# Antibody Fv mutations at the interface with a helix-turn-helix protein

The target is a DNA-binding helix-turn-helix protein from *Lentilactobacillus hilgardii*.

Target sequence: MIDTNYIKQLRIENHYSQIELSRILGFKTAEKYSRRENGIYNFKAQEIFLLAKFYGIPMEKFFTRKCANSEQIAAKSN

Starting Fv: VH: QVQLQQSGADLVRPGASVKLSCTASGFTLTVYYMHWVKQRPEQGLEWIGRIDSGSGSTKYAPKFQDKATLTADTSSNTAYLQLSSLTSEDTAVYYCGRLFNQPSWGQGTTLTVSS VL: DIVMTQSQKLMSTSVGDRVSITCKASQIVEKFVAWYQQKPGQSPKPLIYLASIRHTGVPDRFTGSGSGTDFTLTINNVQSDDLADYFCLQDGYSSYTFGAGTKLELK

Folding the sequences together gives this model.
């Protein structure tokens, strides 16, 4: 399970807007990012990988402990 | 401010081991990867590896797999690079660094391996 | 390993000029390229990451561009403080690798 609460907290603590992160992820609209951060749509594995690269944080930290291994395995195939 | 303070210059003999330190301030070491880089004038910059100090997970460049060991002490917010079986090829400046957002590099540690 | 080639070892320029420093990857690295500035006796200073994102505090006259294999650092309106060595880094896949550097000097 993707930890969208952690993703939101990380953005706020680092003073980024949702618009800035939408551009980082290559979204054409900020609403695509907002829907993912708010749990309406799931982040794709490639999007989590890019967030991890953007922040310099191990990818596995973006997953809840219950689902981290299965999501991490899917992300590594990317 | 994100800052990395490295240990002072060291002069060691071939065959010995050395442990270089990198203390972080302004961020918690366990959140971000810590990277290590070697610089020699004619060989340029070489990435040694990275550590996730929260899990202890490491990754090394193949050239450094049997030379370098990355560790950390989370209680002191300090990362370490241990170099073993030192030769003259290990004479270099070594940097620790946080990459990507809010990056910071330490000031560098000069290691001289001399008989 | 992915080889990062900076074909220009030395570039001469004048204050006010526009300079482009190139870096070519031996394999596709998408946009996972960073640029660093280094002056003698100093640690590398981060300029650009993810090919085009400036780090905080980097003047907007520095721009990064490229994707895939071909990358460029452009310095507009060169200042004397910009005279330094410039390195690219691929930080996406495999072990990370640096270019050999491009020295920017004043004519």
């Amino acid at each position: 399970m993707i930890d969208t609460n952690y993703i939101k907290q990380l953005r706020i603590e680092n003073h980024y807007s949702q618009i800035e992160l939408s551009r980082i992820l290559g979204f054409k609209t900020a609403e695509k990012y907002s829907r993912r951060e708010n749990g309406i749509y799931n982040f794709k594995a490639q999007e989590i990988f890019l967030l991890a690269k953007f922040y310099g944080i191990p990818m596995e930290k973006f997953f809840t402990r219950k689902c981290a291994n299965s999501e991490q395995i899917a992300a590594k195939s990317n | 401010q994100v800052q990395l303070q490295q240990s002072g210059a060291d002069l060691v003999r071939p065959g010995a081991s050395v442990k270089l330190s990198c203390t972080a301030s302004g961020f918690t070491l366990t959140v971000y990867y810590m990277h290590w880089v070697k610089q020699r004038p004619e060989q340029g910059l070489e990435w040694i590896g990275r550590i996730d100090s929260g899990s202890g997970s490491t990754k090394y460049a193949p050239k450094f797999q049997d030379k370098a060991t990355l560790t950390a002490d989370t209680s002191s917010n300090t990362a370490y690079l241990q170099l073993s079986s030192l030769t003259s090829e290990d004479t270099a400046v070594y940097y620790c660094g946080r990459l990507f957002n809010q990056p910071s590099w330490g000031q560098g540690t000069t290691l001289t391996v001399s008989s | 390993d992915i080889v990062m080639t900076q074909s220009q070892k030395l570039m001469s320029t004048s204050v006010g000029d526009r300079v482009s420093i190139t870096c070519k990857a031996s394999q596709i690295v998408e946009k996972f390229v960073a640029w660093y500035q280094q002056k003698p006796g100093q640690s590398p200073k981060p300029l650009i990451y993810l090919a085009s994102i400036r780090h905080t505090g980097v003047p907007d006259r520095f721009t990064g561009s490229g994707s895939g294999t071909d990358f460029t650092l452009t310095i507009n309106n060169v200042q004397s403080d910009d005279l330094a060595d410039y390195f690219c880094l691929q930080d996406g896949y495999s072990s990370y690798t640096f270019g050999a550097g491009t020295k920017l000097e004043l004519k």

All structures and outcomes described here are computational predictions, and none has been checked by experiment.

## CDR-H3 and the CDR-L2 region

Round 1 combines H:V31Y and H:N101Q (H: and L: mark the antibody's heavy and light chains, each numbered sequentially; target residues have no prefix). The pair is predicted to be strongly damaging. H:Val31 rests against Ile57, whereas the larger tyrosine only grazes Ile57, Pro58 and Lys61. H:Gln101 keeps the backbone hydrogen bond with Phe54, but bonds to Tyr16 instead of Asn14 and gives up Tyr55. Either side chain may be too large for its site, and the starting design remains the parent sequence.

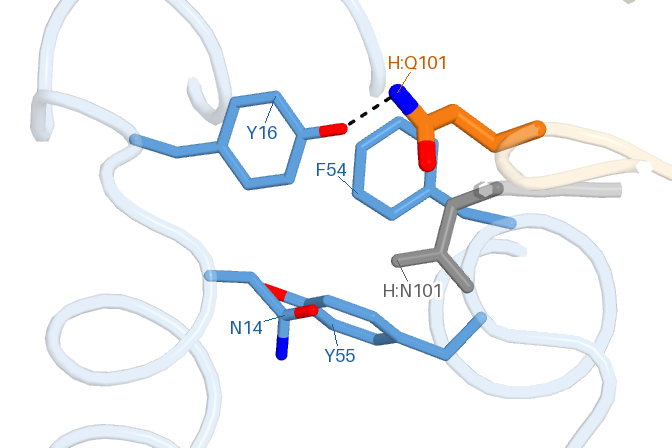
H:N101Q near Asn14, Tyr16, Phe54 and Tyr55, with the old side chain gray, the new one orange and target residues blue. These views use one predicted model apiece and draw its polar contacts as dashes; the discussion ignores those that don't recur across predictions.

Round 2 introduces L:I53F and L:H55K, which are predicted to be advantageous and enter the parent sequence. L:Ile53 touches only Ile24, while phenylalanine also reaches Arg23. Neither residue at L:55 contacts the target steadily. Broader coverage by the ring is a plausible explanation, although the mutations are not separated and some heavy-chain contacts lapse, including the backbone bond with Phe54.

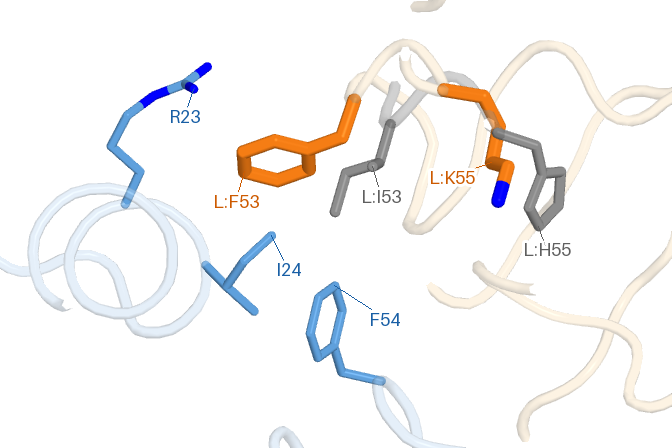
L:I53F and L:H55K with target Arg23, Ile24 and Phe54.

In round 3, L:Y49E with L:L50I is predicted to be damaging. The framework residue L:Tyr49 spans Ile24 and Phe54, but glutamate retains only Phe54. At L:50, the change to isoleucine shifts contact from Ile24 to Phe54. Both positions thus release Ile24, and a carboxylate probably suits this nonpolar surface poorly.

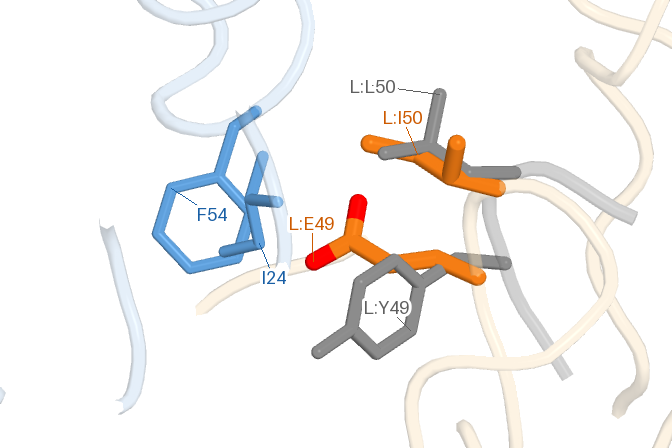
L:Y49E and L:L50I beside target Ile24 and Phe54.

Round 4 pairs H:Q102D with L:F53V and is predicted to be damaging. Position H:102 has no stable contact before or after. L:Val53 still meets Ile24 but falls short of Arg23, so reduced coverage may contribute, though an effect of the added negative charge cannot be excluded.

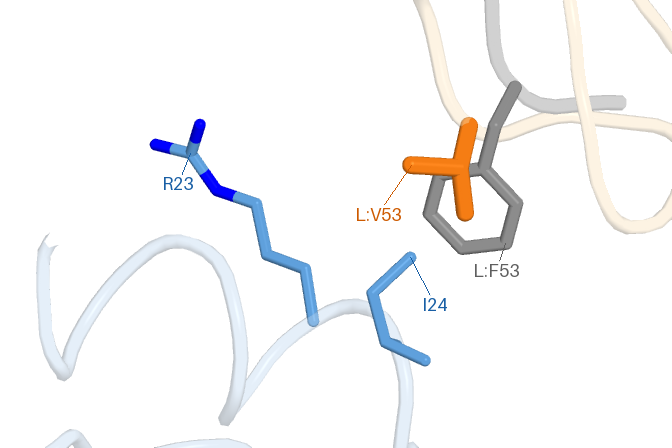
L:F53V beside target Arg23 and Ile24.

Round 5 tests H:V31Y with H:N101D, a combination predicted to be severely damaging. Tyrosine again replaces valine's close fit against Ile57 with glancing contacts. H:Asp101 keeps the Tyr16 hydrogen bond that asparagine makes in the current parent sequence, but no longer lies against Phe54. Placing a charge among these aromatic residues may be costly.

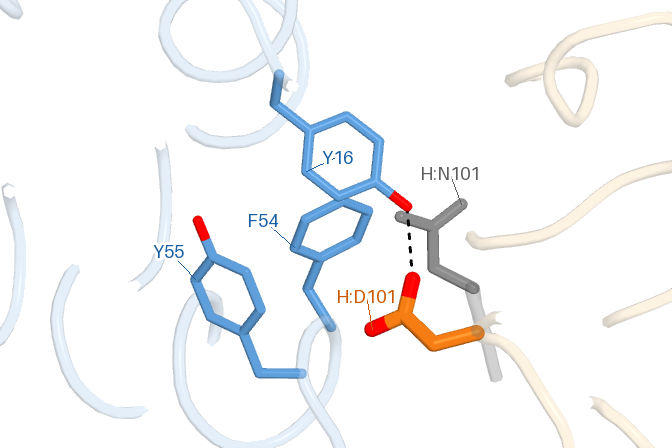
H:N101D near target Tyr16, Phe54 and Tyr55, with the old binder superimposed on the new pose.

## CDR-L1 and the heavy-chain loops

Round 6 brings together H:F100G, L:K31I and L:F32Y. The set is predicted to be advantageous and is carried forward. H:Phe100 leans on Lys53, which glycine merely brushes, and L:Ile31 touches target Leu50 more lightly than lysine does. L:Tyr32 preserves the ring's contacts with Phe49, Leu50 and Lys53. The gains appear nearby: H:Asn101 recovers its backbone bond with Phe54, and L:Leu50 settles against target Leu50 and Phe54, although contacts with Asn14 and Arg23 disappear. Removing a bulky ring may let the loops seat better, but no single mutation can be credited.

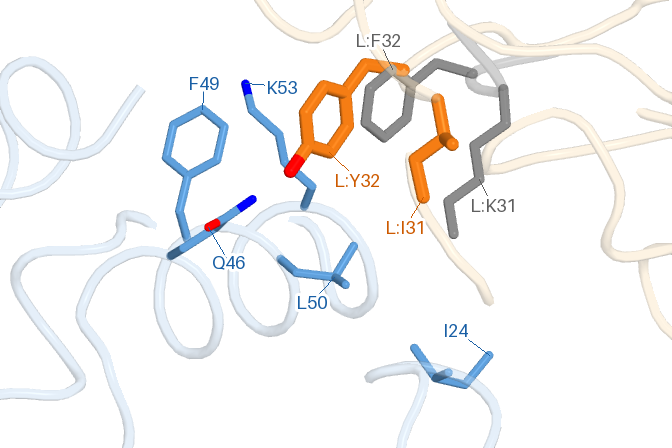
L:F32Y and L:K31I with target Ile24, Gln46, Phe49, Leu50 and Lys53.

For round 7, H:D52G and L:Y32W are predicted to be strongly damaging. Glycine removes the salt bridge from H:Asp52 to Lys61 and most of the contact with Pro58. Tryptophan exchanges Phe49 for Phe54, while L:Asp91 and L:Tyr96 lose their hydrogen bonds to Lys53. Weaker anchoring of these lysines probably outweighs new bonds to Asn14 and Tyr16.

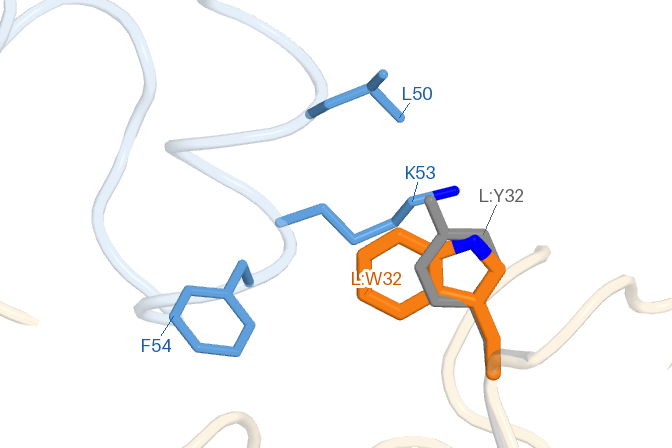
L:Y32W near target Leu50, Lys53 and Phe54, with the old binder superimposed on the new pose.

Round 8 makes H:N101S and L:E30G, which are predicted to be tolerated, with essentially no change, and are not retained. Serine keeps asparagine's bonds to Tyr16 and Phe54 and adds another to the Phe54 backbone, but loses contact with Tyr55. L:Gly30 gives up only a marginal contact with Gln46. These small gains and losses may cancel.

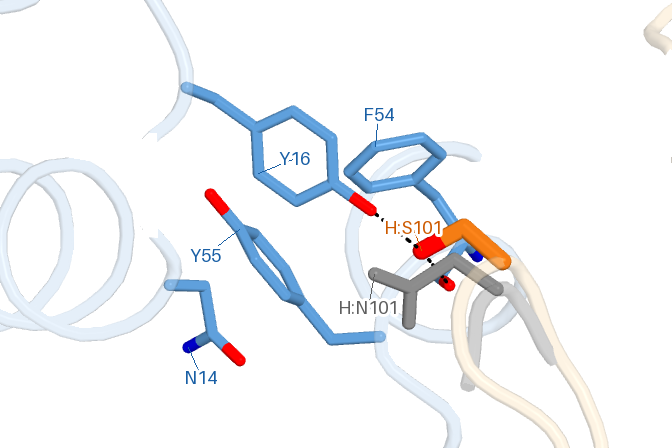
H:N101S among target Asn14, Tyr16, Phe54 and Tyr55.

## Around target residues Lys53 to Lys61

In round 9, the combination of H:V31A, H:Y33F and L:Y96V is predicted to be damaging. H:Phe33 reproduces tyrosine's backbone bond with Gly56 and its fit against Ile57 and Pro58. Alanine, however, scarcely reaches Ile57, and L:Val96 lacks the hydroxyl to bond with Lys53. Those losses are the likelier causes.

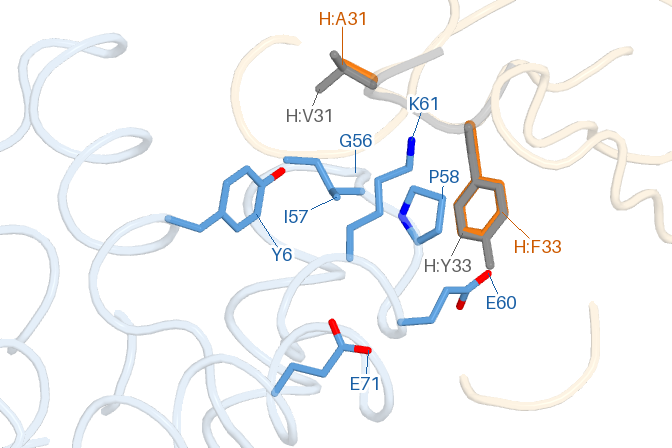
H:Y33F and H:V31A with target residues including Gly56, Ile57, Pro58 and Lys61.

Round 10 applies H:R50Y and H:R98N, and the result is predicted to be severely damaging. In the parent sequence, H:Arg50 has no persistent target contact and H:Arg98 only skims Tyr55. The mutant cannot be placed reliably on the target, so contacts do not explain the result. The arginines might instead support the antibody's own loop structure.

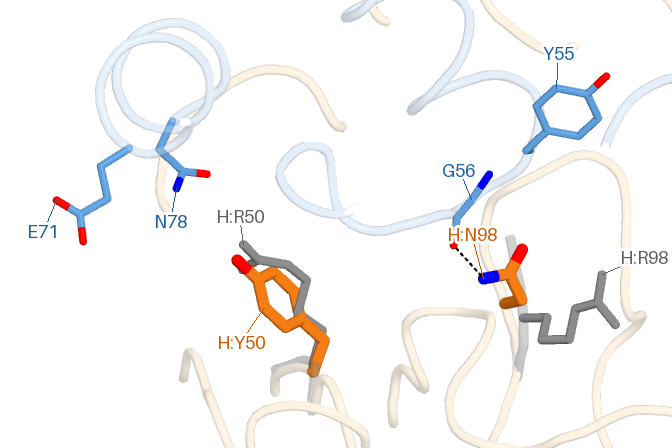
H:R50Y and H:R98N with target Tyr55, Gly56, Glu71 and Asn78.

The round 11 mutations, H:Y32S and L:I31V, are predicted to be strongly damaging. H:Tyr32 covers Ile57, which serine hardly touches, and neighbouring H:Val31 also loses its hold on that residue. L:Val31 drops an already faint contact with target Leu50. Uncovering the hydrophobic Ile57 side chain seems the more probable cost.

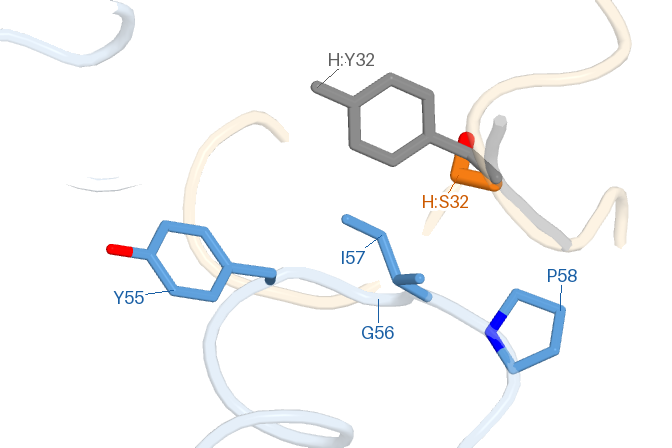
H:Y32S beside target Tyr55, Gly56, Ile57 and Pro58.

Round 12 introduces L:L50Y and L:Y96W, together predicted to be highly damaging. L:Leu50 sits against target Leu50 and Phe54; tyrosine instead contacts Ile24, Leu50 and Lys53 and hydrogen-bonds to the target backbone. L:Trp96 loses the hydrogen bond to Lys53, which now forms a salt bridge with L:Asp91. Given these gains, the contacts do not readily explain so large a decline, though the bigger rings may fit poorly.

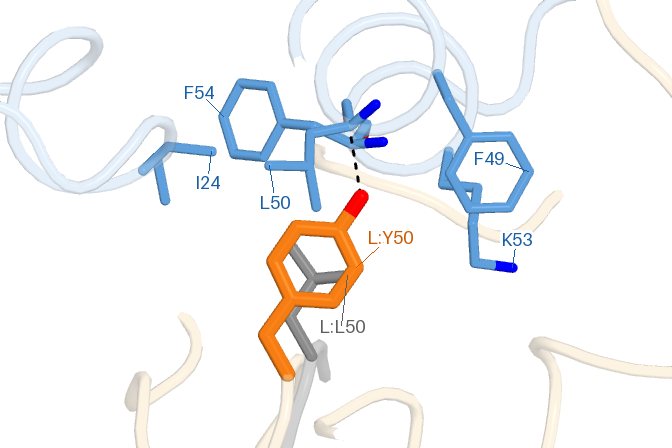
L:L50Y with target Ile24, Phe49, Leu50, Lys53 and Phe54.

In round 13, H:D52Y plus L:Y93T is predicted to be damaging. H:Tyr52 lies against Pro58 and Lys61 but cannot form aspartate's salt bridge. The H:Thr30 backbone bond to Lys61 and the H:Val31 contact with Ile57 also vanish. L:Thr93 replaces a slight contact with Asn78 by a backbone bond to Lys53, apparently too little to compensate.

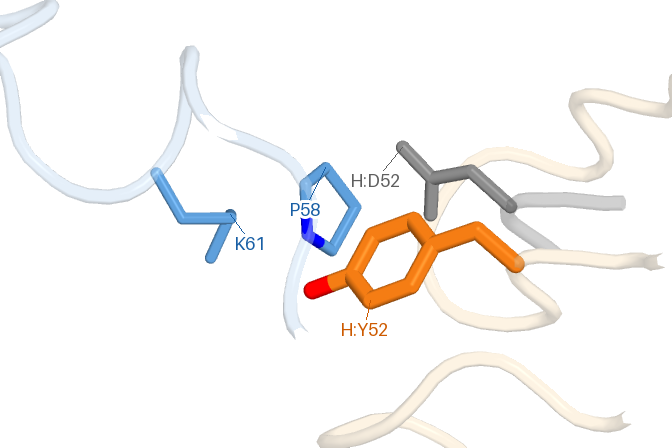
H:D52Y beside target Pro58 and Lys61.

## CDR-H3 facing Asn14, Tyr16 and Phe54

Round 14 couples H:D52Y with H:N101T and is predicted to be damaging. The same contacts with Lys61 and Ile57 are lost as in round 13, pointing to the shared tyrosine as a likely liability. H:Thr101 preserves the bonds to Tyr16 and Phe54 but leaves Tyr55. New hydrogen bonds from H:Tyr32 and H:Gln102 to Asn14 do not rescue the design.

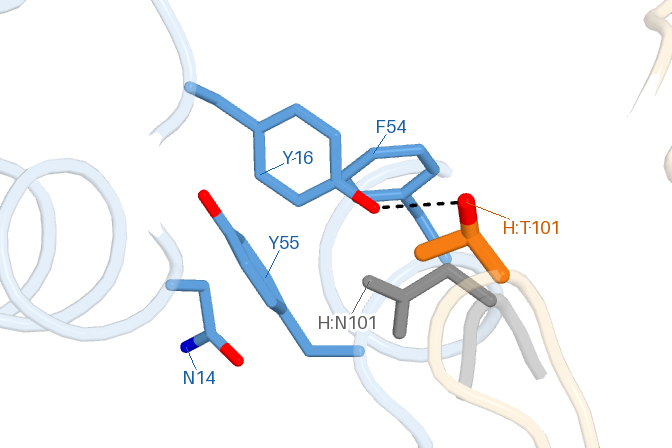
H:N101T among target Asn14, Tyr16, Phe54 and Tyr55.

Round 15 joins H:N101S with H:Q102K. This pair is predicted to be advantageous and enters the parent sequence. Serine again trades the Tyr55 contact for an added bond to the Phe54 backbone. Where H:Gln102 only grazes Asn14, lysine bonds to that residue's backbone and lies along Tyr16, as suits a long aliphatic chain ending in an amine. Since round 8 includes the serine without benefit, lysine may be the main contributor, but the accompanying L:E30G there prevents a clean comparison.

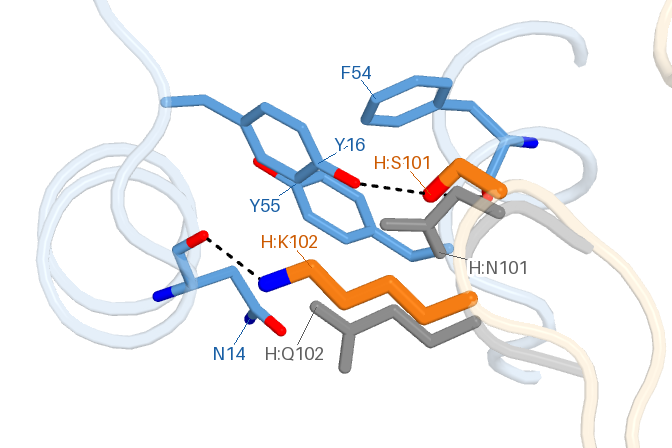
H:N101S and H:Q102K with target Asn14, Tyr16, Phe54 and Tyr55.

In round 16, H:Y33S and H:S101V are predicted to be strongly damaging. H:Ser33 keeps the backbone bond with Gly56 but no longer covers Ile57 and Pro58. H:Val101 touches Tyr16, Phe54 and Tyr55, yet cannot make serine's side-chain hydrogen bonds. The Lys61 salt bridge and the H:Lys102 bond to Asn14 are also lost, suggesting that the surviving backbone bonds cannot position these loops alone.

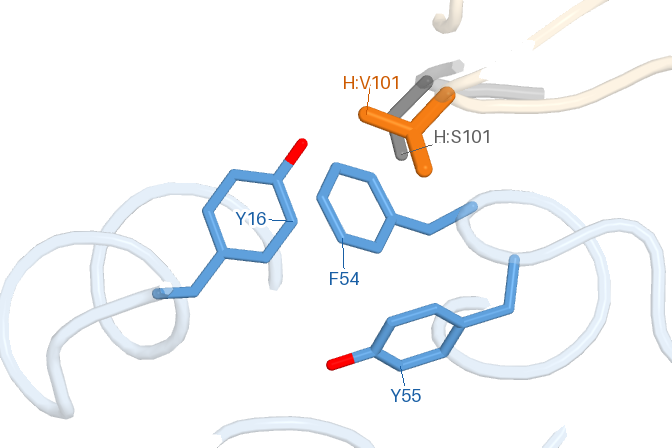
H:S101V beside target Tyr16, Phe54 and Tyr55.

## The whole interface

The best design comes from round 15 and is predicted to be far better than the start, with a confidently modelled interface. It carries H:F100G, H:N101S, H:Q102K, L:K31I, L:F32Y, L:I53F and L:H55K.

Final Fv: VH: QVQLQQSGADLVRPGASVKLSCTASGFTLTVYYMHWVKQRPEQGLEWIGRIDSGSGSTKYAPKFQDKATLTADTSSNTAYLQLSSLTSEDTAVYYCGRLGSKPSWGQGTTLTVSS VL: DIVMTQSQKLMSTSVGDRVSITCKASQIVEIYVAWYQQKPGQSPKPLIYLASFRKTGVPDRFTGSGSGTDFTLTINNVQSDDLADYFCLQDGYSSYTFGAGTKLELK

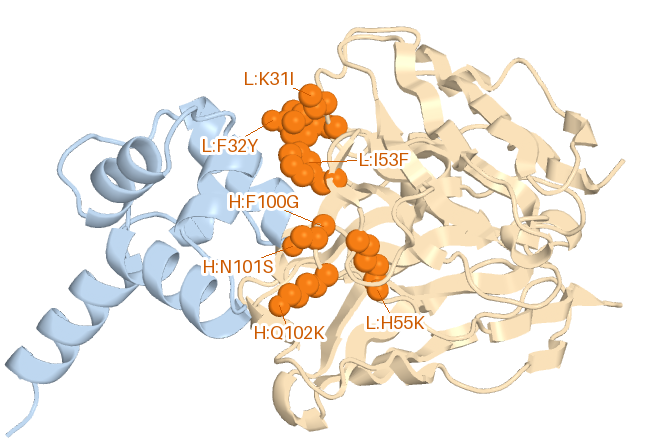
The final complex, with the target pale blue, the binder pale orange and side chains that differ from the start as orange spheres.

Because every round changes several residues, preferences at single positions remain inferences. On the heavy chain, the predictions favor covering Ile57 and Pro58 with valine at H:31 and aromatic rings at H:32 and H:33, while aspartate at H:52 pairs with Lys61. In CDR-H3 they favor glycine at H:100, a small, neutral hydrogen-bonding residue at H:101 for Tyr16 and the Phe54 backbone, and lysine at H:102 reaching Asn14 and Tyr16.

On the light chain, the predictions favor aliphatic and aromatic side chains against target Ile24, Phe49, Leu50 and Phe54, supplied by L:Ile31, L:Tyr32, L:Tyr49, L:Leu50 and L:Phe53. Target Lys53 is held by hydrogen bonds from L:Tyr96 and the backbone of L:Asp91 and L:Gly92.

The predictions disfavor designs that shrink the residues covering Ile57, remove the partners of Lys53 or Lys61, place an acid at L:49 or H:101, or replace H:Arg50 and H:Arg98 together. Larger rings at H:31, L:50 and L:96, and tryptophan at L:32, also occur only in poorer designs, even when new contacts form.